Nanobody variants against a bacterial GYD domain-containing protein

The target is a GYD domain-containing protein from bacteria, possibly a single domain of it: MAIYMFKGTYTQASIQAMVENPVDRTALISKACESFGGKLLNVFMAFGEDDVIVITELPDDVTAAAFSAQIAVAGTASRFSTTQLLSMGDWVEACKKAKAISSGYAAPS

The starting binder is a nanobody (VHH): QLQLVESGGGLVQAGGSMRLSCAASRNTFLYEVGWHRQAPGKQRELVAKILGGSTDYADSVKGRFTISRDNTKNTVYLQMNSLKVEDTAVYYCAAEEVLFPLAYWGQGTQVTVSS

Predicted starting complex, target first:
Amino acid sequence: MAIYMFKGTYTQASIQAMVENPVDRTALISKACESFGGKLLNVFMAFGEDDVIVITELPDDVTAAAFSAQIAVAGTASRFSTTQLLSMGDWVEACKKAKAISSGYAAPS
Amino acid sequence: QLQLVESGGGLVQAGGSMRLSCAASRNTFLYEVGWHRQAPGKQRELVAKILGGSTDYADSVKGRFTISRDNTKNTVYLQMNSLKVEDTAVYYCAAEEVLFPLAYWGQGTQVTVSS
Repeated sequence: MAIYMFKGTYTQASIQAMVENPVDRTALISKACESFGGKLLNVFMAFGEDDVIVITELPDDVTAAAFSAQIAVAGTASRFSTTQLLSMGDWVEACKKAKAISSGYAAPS
Repeated sequence: QLQLVESGGGLVQAGGSMRLSCAASRNTFLYEVGWHRQAPGKQRELVAKILGGSTDYADSVKGRFTISRDNTKNTVYLQMNSLKVEDTAVYYCAAEEVLFPLAYWGQGTQVTVSS
């Protein structure tokens, strides 16, 4: 299981639909994540470059790519991106690994 | 651009059974797909819906109707058993993408239940 952040921008039609029929879609998004063998961690609307931010746990990179491809094929988002995230525990392990790896490169000081 | 085509409607006697099909132009795995119906002089009402393995039914059809999905054929089915005259309506397939809501509707198929 790994953590993936999906970000997307709604089309005008999708925004209009949400304004005309306001519904909390969290449960529906959670069910969609479960269909990919994963779990919804959080979903937020954003005031920024992207409109929606979905944070998930999914089994692997191929599954996350499949989720993204399904959105792309649907053609319902004007922009959609996927970013793998690291937990703080994973970041600690990455740091330990970096410290342990011997290298011929010396960082400038 | 999702296209939905209903089929399987027709005339059936009360107590009979019928299966409706909703063929989609592509897979609907990230869509909540539902059957709605509209009887003459009535408002359109939700009959059943499916998302992933989760199903939900209107109280008036619970125990008689079953919604199911065949992802290999991009098709959602409505099995209607123990049909009543009051089930007479035009049945519409509808789909809405979960994350980016935009509803798509089929053209409808007539179901007529005679006594």

The site is mostly helical. It includes hydrophobic target residues such as L28, I29, F36, F67 and I71, along with Y10 on a strand and R25 and T76 in loops. At the start, the binder's CDR1 lies against target F36 and Q70, CDR2 against L28 and K31, and CDR3 around Y10 and R25. Residues are numbered sequentially along each chain, with no antibody numbering scheme. All structures and effects on binding described here are computed, not measured.

The starting sequence serves as the initial working design. The first variant changes S54→D in CDR2 and E97→D and L102→Y in CDR3, and it scores below the start. Binder S54 hydrogen-bonds to target K31, the backbone of E97 bonds to target R25, and L102 only grazes target A13 and S14. The variant cannot be placed reliably on the target, so its contacts offer no explanation.

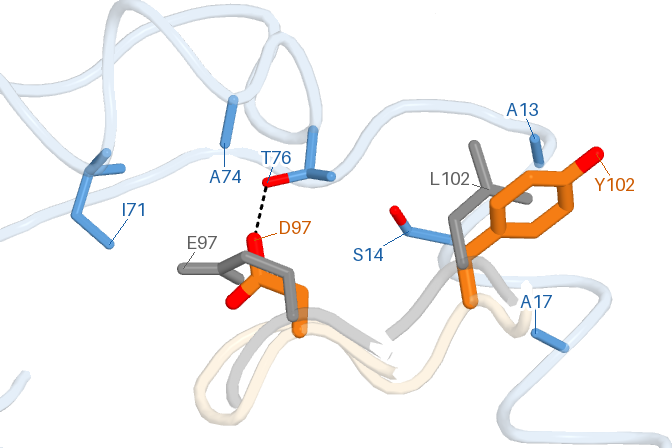
E97→D and L102→Y are shown near target A13, S14 and T76, with old side chains in gray, new ones in orange and target residues in blue. Each close-up shows one of several predicted models, with close polar atoms joined by dashes; some don't hold up in repeat predictions, and the text doesn't count them.

With L30→V in CDR1 and V98→Y and F100→L in CDR3, predicted affinity decreases. All three original residues make hydrophobic contacts: L30 with target F36, F67 and I71, V98 with target L28 and I29, and F100 with a patch including target Y10, V52 and F80. Resizing them together may spoil the fit, but there is no dependable model of the new complex.

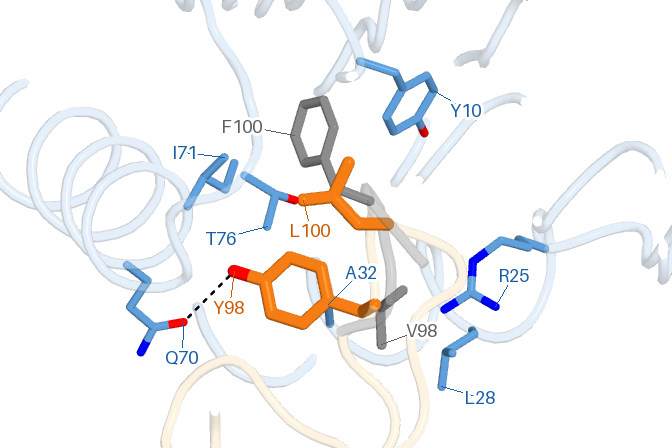
F100→L and V98→Y are shown with target Y10, R25, L28 and I71.

F100→N alone scores about level with the working design and is not kept. The asparagine gives up most of the ring's packing, stays against target T76, and hydrogen-bonds to target S14 and, through its backbone, R25. Binder E97 gains a bond to target T76, while P101 loses its bond to target S14. The new contacts appear to make up for the missing ring.

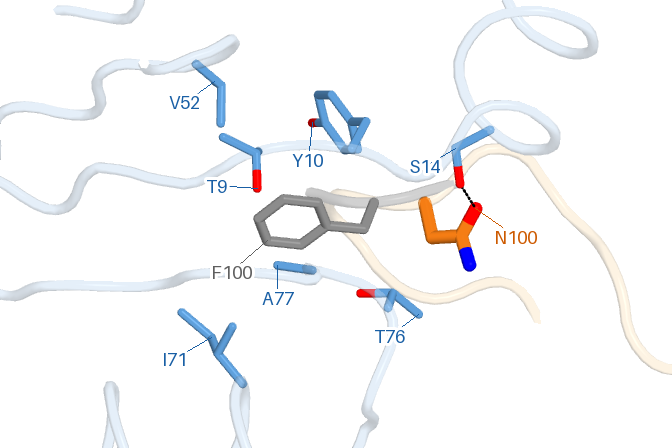
F100→N is shown with target Y10, S14 and T76.

Combining Y31→W in CDR1 with S54→V and F100→L leaves predicted affinity about the same, and the working design stays. W31 finds no lasting contact, V54 touches target K31 without serine's hydrogen bond, and L100 rests against target Y10, S14 and T76. Binder E32 gains a salt bridge to target K31, but binder K49 brings a like charge near that lysine, and N27 loses its bond to target Q70. Gains and losses may cancel.

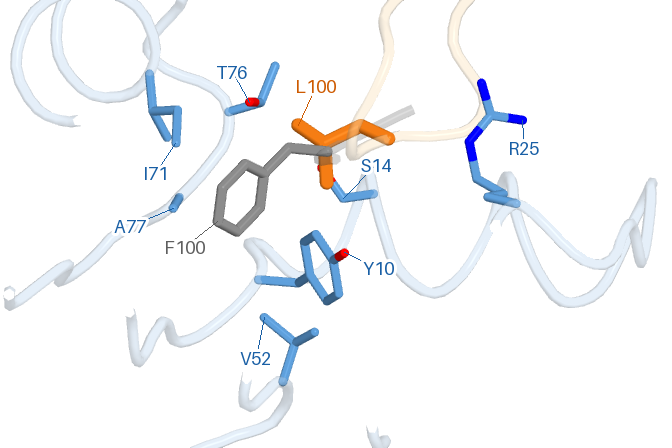
F100→L is shown with target Y10, S14, R25 and T76.

The design with F100→Y scores below the working design. Tyrosine adds only a hydroxyl to a ring that sits among target Y10, V52, I71 and F80. Such nonpolar surroundings may offer the hydroxyl neither room nor a partner, although the variant's position is too uncertain to confirm this.

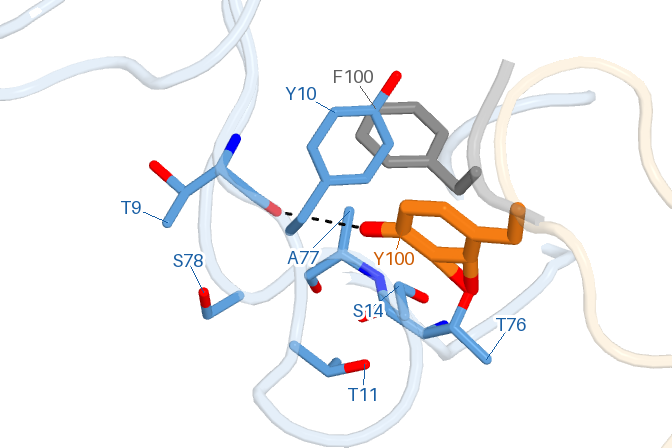
F100→Y is shown with target Y10, S14, T76 and A77.

When F29→N in CDR1, S54→Q in CDR2 and P101→W in CDR3 are made together, predicted affinity decreases. In the working design, F29 covers target S35 and F36, S54 bonds to target K31, and P101 lies against target M18 and R25. Losing the ring at 29 or adding bulk at 101 could be costly, but no clear binding arrangement emerges and the changes cannot be separated.

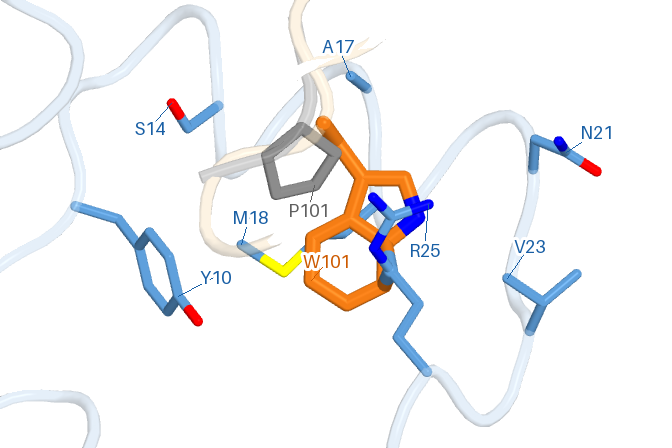
P101→W is shown with target A17, M18, N21 and R25.

F100→S scores above the working design and is carried forward. Serine leaves the phenylalanine's hydrophobic patch and sits against target S14, with a backbone hydrogen bond to target R25. Binder E97 gains a bond to target T76, Y31 meets target A74, and P101 meets target A17 while losing its bond to S14. A very small residue may let CDR3 settle more comfortably. Asparagine makes similar contacts without the benefit, so contacts alone do not explain the gain.

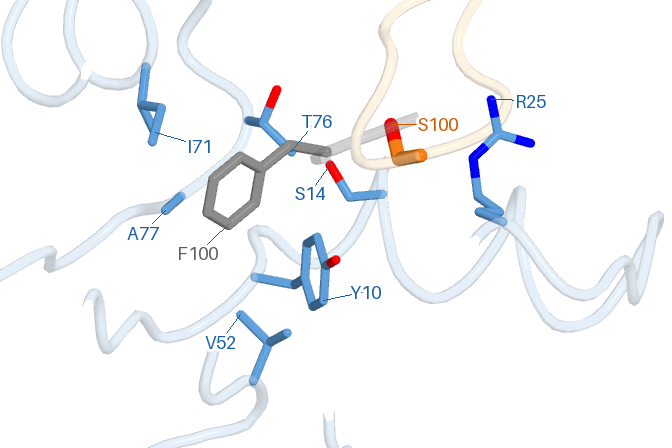
F100→S is shown with target Y10, S14, R25 and T76.

With R26→N and F29→G in CDR1 and L99→F in CDR3, predicted affinity increases, and all three join the working design. F99 keeps leucine's backbone bond to target Y10 and its packing against Y10, I29 and I71, and also reaches target F67, as binder L30 now does. N26 touches target V73 without arginine's bond to its backbone. G29 trades packing against target S35 and F36 for a backbone bond to Q70. Fuller occupation of the hydrophobic pocket by F99 is a plausible reason, though this design does not isolate it.

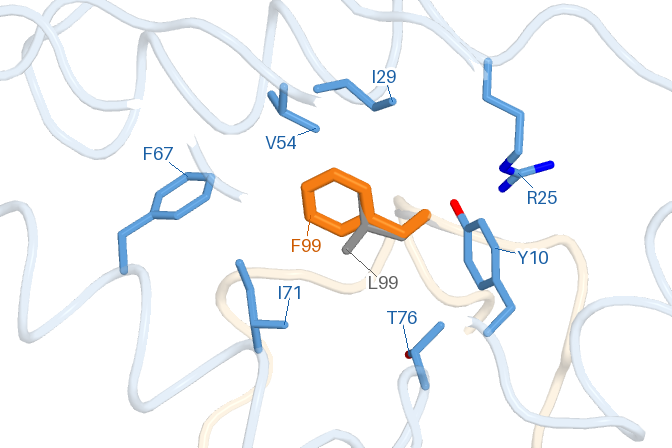
L99→F is shown with target Y10, I29, V54, F67 and I71.

The design with N26→R, G29→L and P101→G scores above the working design and replaces it. R26 restores the bond to the backbone of target V73, and L29 puts a hydrophobic side chain back on target F36. G101 gives up proline's packing against target A17, M18, N21 and R25, leaving only faint contact. Nearby, E97 and S100 lean on target T76, while the hydrogen bonds from E97 to target T76 and from F99 to target Y10 disappear. The gain could come from the CDR1 contacts, a less constrained CDR3, or both.

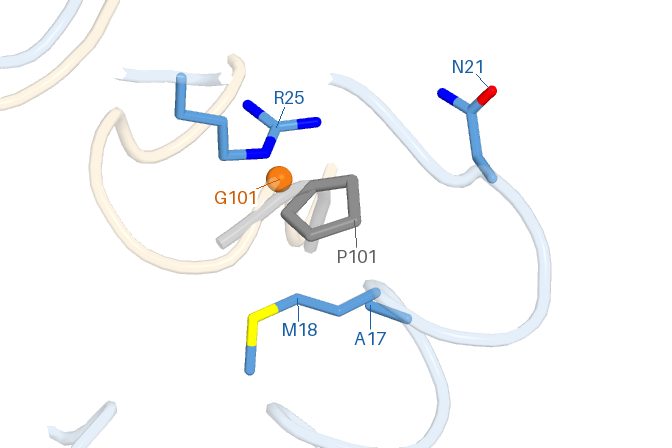
P101→G is shown with target A17, M18, N21 and R25.

Changing S100→D, G101→D and L102→S along CDR3 decreases predicted affinity sharply. The new contacts look favorable: D100 hydrogen-bonds to target S14, and D101 bonds to target N21 and forms a salt bridge with R25. However, S102 loses most of the packing that leucine has by now against target A13, S14 and A17, and binder S54 loses its bond to target K31. Those losses, and the cost of stripping water from adjacent carboxylates in an already acidic loop, may outweigh the new bonds.

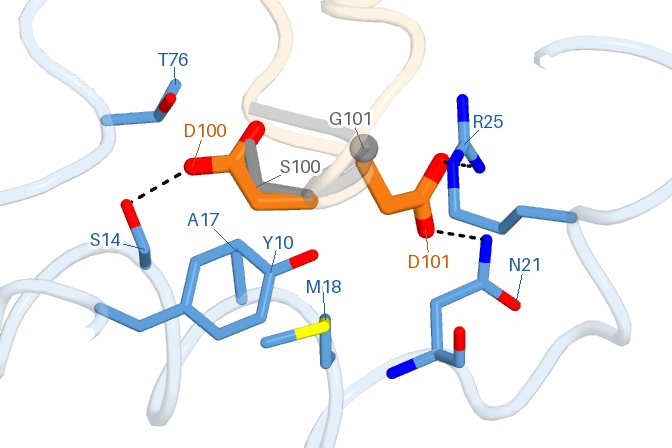
S100→D and G101→D are shown with target S14, M18, N21 and R25.

N27→H and L30→W in CDR1, together with E96→L in CDR3, score far below the working design. H27 lies against target Q70 just as asparagine does. W30 keeps leucine's contacts with target F67, Q70 and I71 and adds A32 and F36. L96 loses the salt bridge to target R25 and finds no stable replacement. The missing charge pair and crowding by tryptophan are both possible causes.

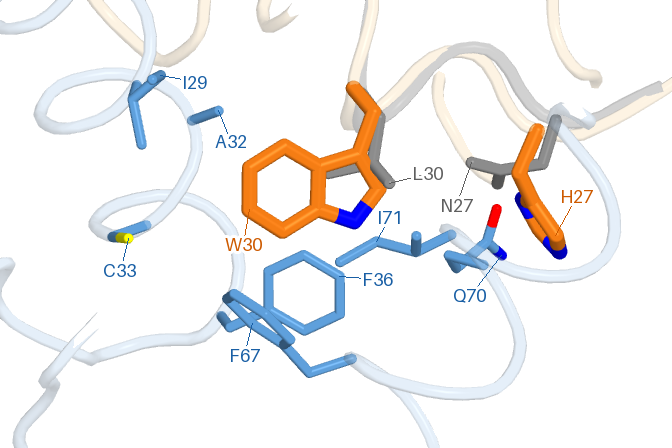
L30→W and N27→H are shown with target A32, F36, F67 and Q70.

For the CDR3 changes E97→A, F99→S and L102→I, the decrease in predicted affinity is large. S99 still touches target Y10 and hydrogen-bonds to T76, but it cannot reach target I29, V54, F67 or I71. A97 exchanges contact with target T76 for a backbone bond to R25, I102 no longer meets target A17, and binder L29 slips off target F36. Emptying the pocket around position 99 seems the likeliest cause, though the other changes may contribute.

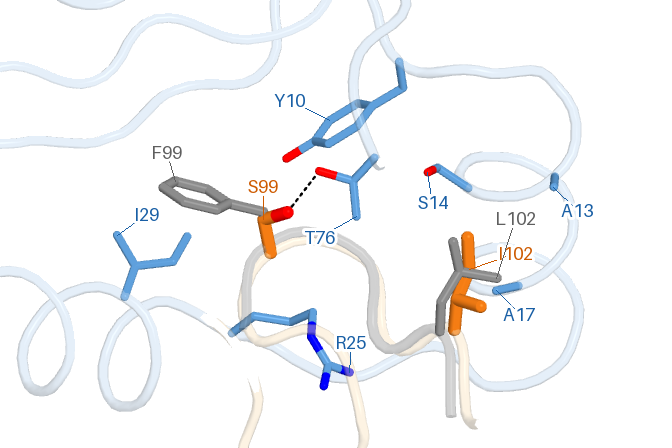
F99→S and L102→I are shown with target Y10, A13, S14, I29 and T76.

A design carrying R26→F, L30→W and L102→H scores far below the working design. F26 loses arginine's hold on target V73, and H102 only brushes target A17, where leucine covers A13, S14 and A17. W30 again spreads onto target A32 and F36. Its wider contact evidently does not offset the changes at 26 and 102, and its bulk may be a burden in itself.

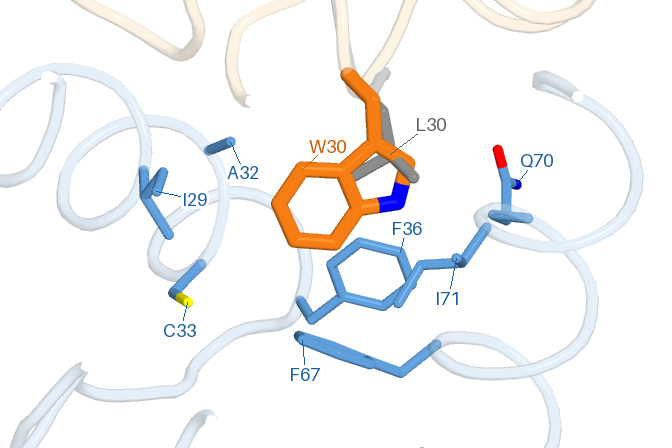
L30→W is shown with target A32, F36, F67, Q70 and I71.

With L30→V alone, predicted affinity is essentially unchanged, and L30 stays. The shorter valine keeps target F67 and Q70 but loses I71, while binder Y31 picks up target A74. Position 30 therefore seems to tolerate a smaller aliphatic side chain. Since F100→L also appears in a neutral design, V98→Y becomes the main suspect in the earlier combination of those three changes, though the backgrounds differ.

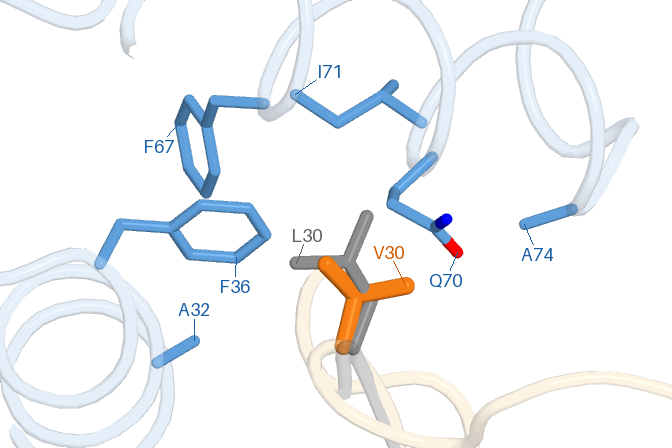
L30→V is shown with target F67, Q70 and I71.

The CDR1 changes R26→L, L30→F and E32→I score below the working design. L26 stays against target V73, but its side chain cannot donate arginine's hydrogen bond. F30 adds target F36 to leucine's contacts, and I32 packs against target L28, which glutamate hardly reaches. The extra hydrophobic contact brings no net benefit, perhaps because of the lost bond or an awkward fit of the ring.

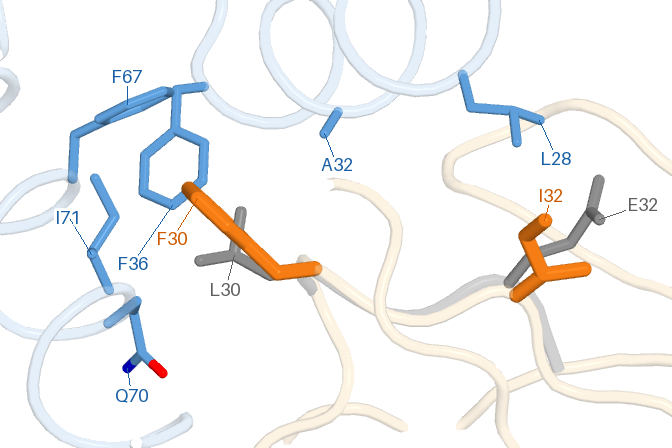
L30→F and E32→I are shown with target L28, F36, F67 and I71.

S54→W in CDR2 scores on a par with the working design and is not adopted. Tryptophan still lies along target K31, and it replaces serine's hydrogen bond to that lysine with one to target E34. That so much added bulk makes so little difference suggests a roomy position at the edge of the interface.

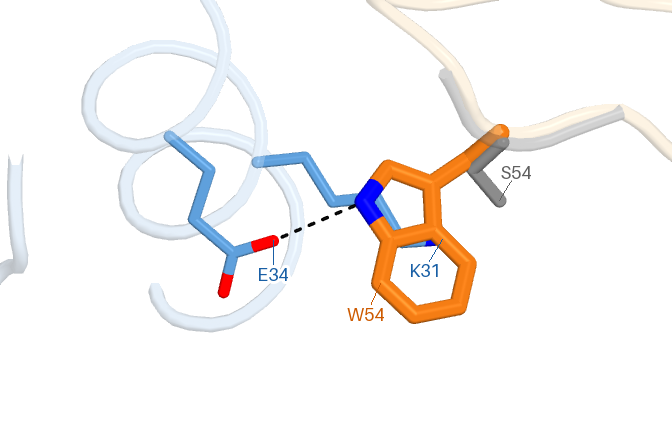
S54→W is shown with target K31 and E34.

With L51→W in CDR2 and S100→Y and G101→Y in CDR3, predicted affinity decreases greatly. In the working design, L51 rests on target L28 and K31, S100 fits against target S14 and T76, and G101 skims target A17 and R25. The variant has no trustworthy docked structure, so crowding by the three rings is only an inference, though it agrees with the earlier result for tyrosine alone at 100.

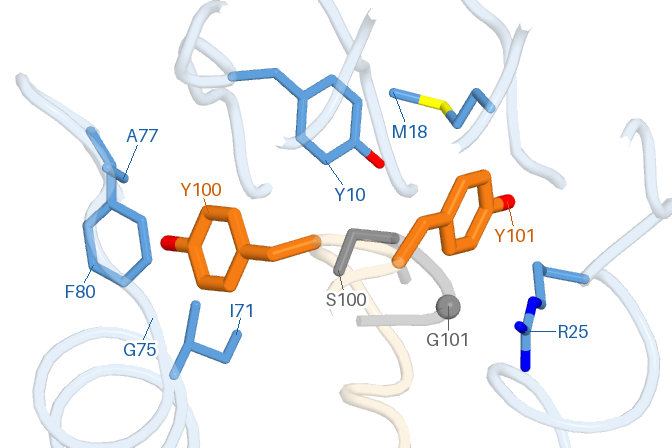
S100→Y and G101→Y are shown with target Y10, M18, R25 and I71.

Together, L29→F, F99→L and L102→F score far below the working design. L99 regains the backbone bond to target Y10, but of the pocket that phenylalanine fills it packs only against target I29. F29 lies on target Q70 instead of F36, F102 keeps target A13 and A17 but loses S14, and binder S54 loses its bond to target K31. The result fits a preference for a ring at 99, again without isolating it.

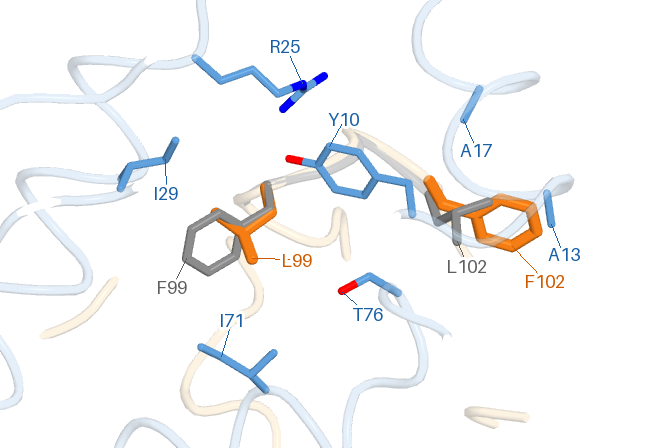
F99→L and L102→F are shown with target Y10, A13, A17 and I29.

The best design overall differs from the start by F29→L, L99→F, F100→S and P101→G. It scores far above the start, and its interface is modelled with moderate confidence. Its sequence is: QLQLVESGGGLVQAGGSMRLSCAASRNTLLYEVGWHRQAPGKQRELVAKILGGSTDYADSVKGRFTISRDNTKNTVYLQMNSLKVEDTAVYYCAAEEVFSGLAYWGQGTQVTVSS

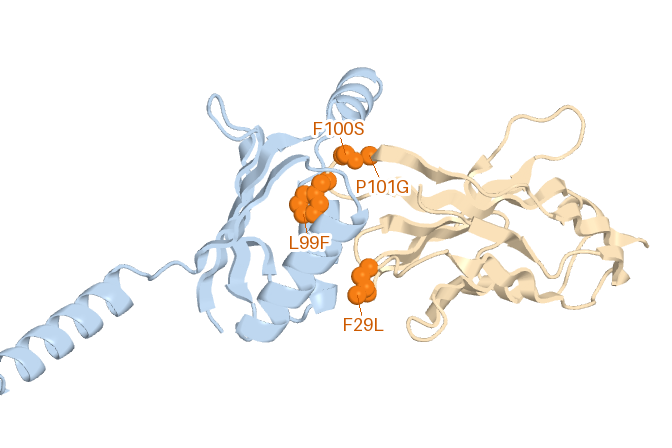
The whole final complex is shown with the target in pale blue, the binder in pale orange and the side chains that differ from the start as orange spheres.

Against this target, the predictions favor a CDR3 with one large hydrophobic anchor followed by small residues. Binder F99 fills the pocket of target Y10, I29, V54, F67 and I71, with V98 beside it on target L28 and I29. Serine is preferred at 100, the only improvement traced to a single change, and glycine suits 101. The best-scoring design also keeps an acidic E96 paired with target R25 and an aliphatic L102 along target A13, S14 and A17. In CDR1, the predictions favor R26 bonded to the backbone of target V73, leucine at 29 against target F36, and leucine or valine at 30 against target F67 and Q70. In CDR2, L51 covers target L28 and K31, while position 54 accepts serine or tryptophan.

The predictions disfavor tyrosine at binder position 100. On the weaker evidence of combined changes, they also disfavor shrinking F99, placing aromatic residues at 30, 98 or 101, adding aspartates at 100 and 101, and replacing E96 or L102. Several designs add contacts and still score lower, so matching side-chain size to the available space appears to matter more than touching more of the target.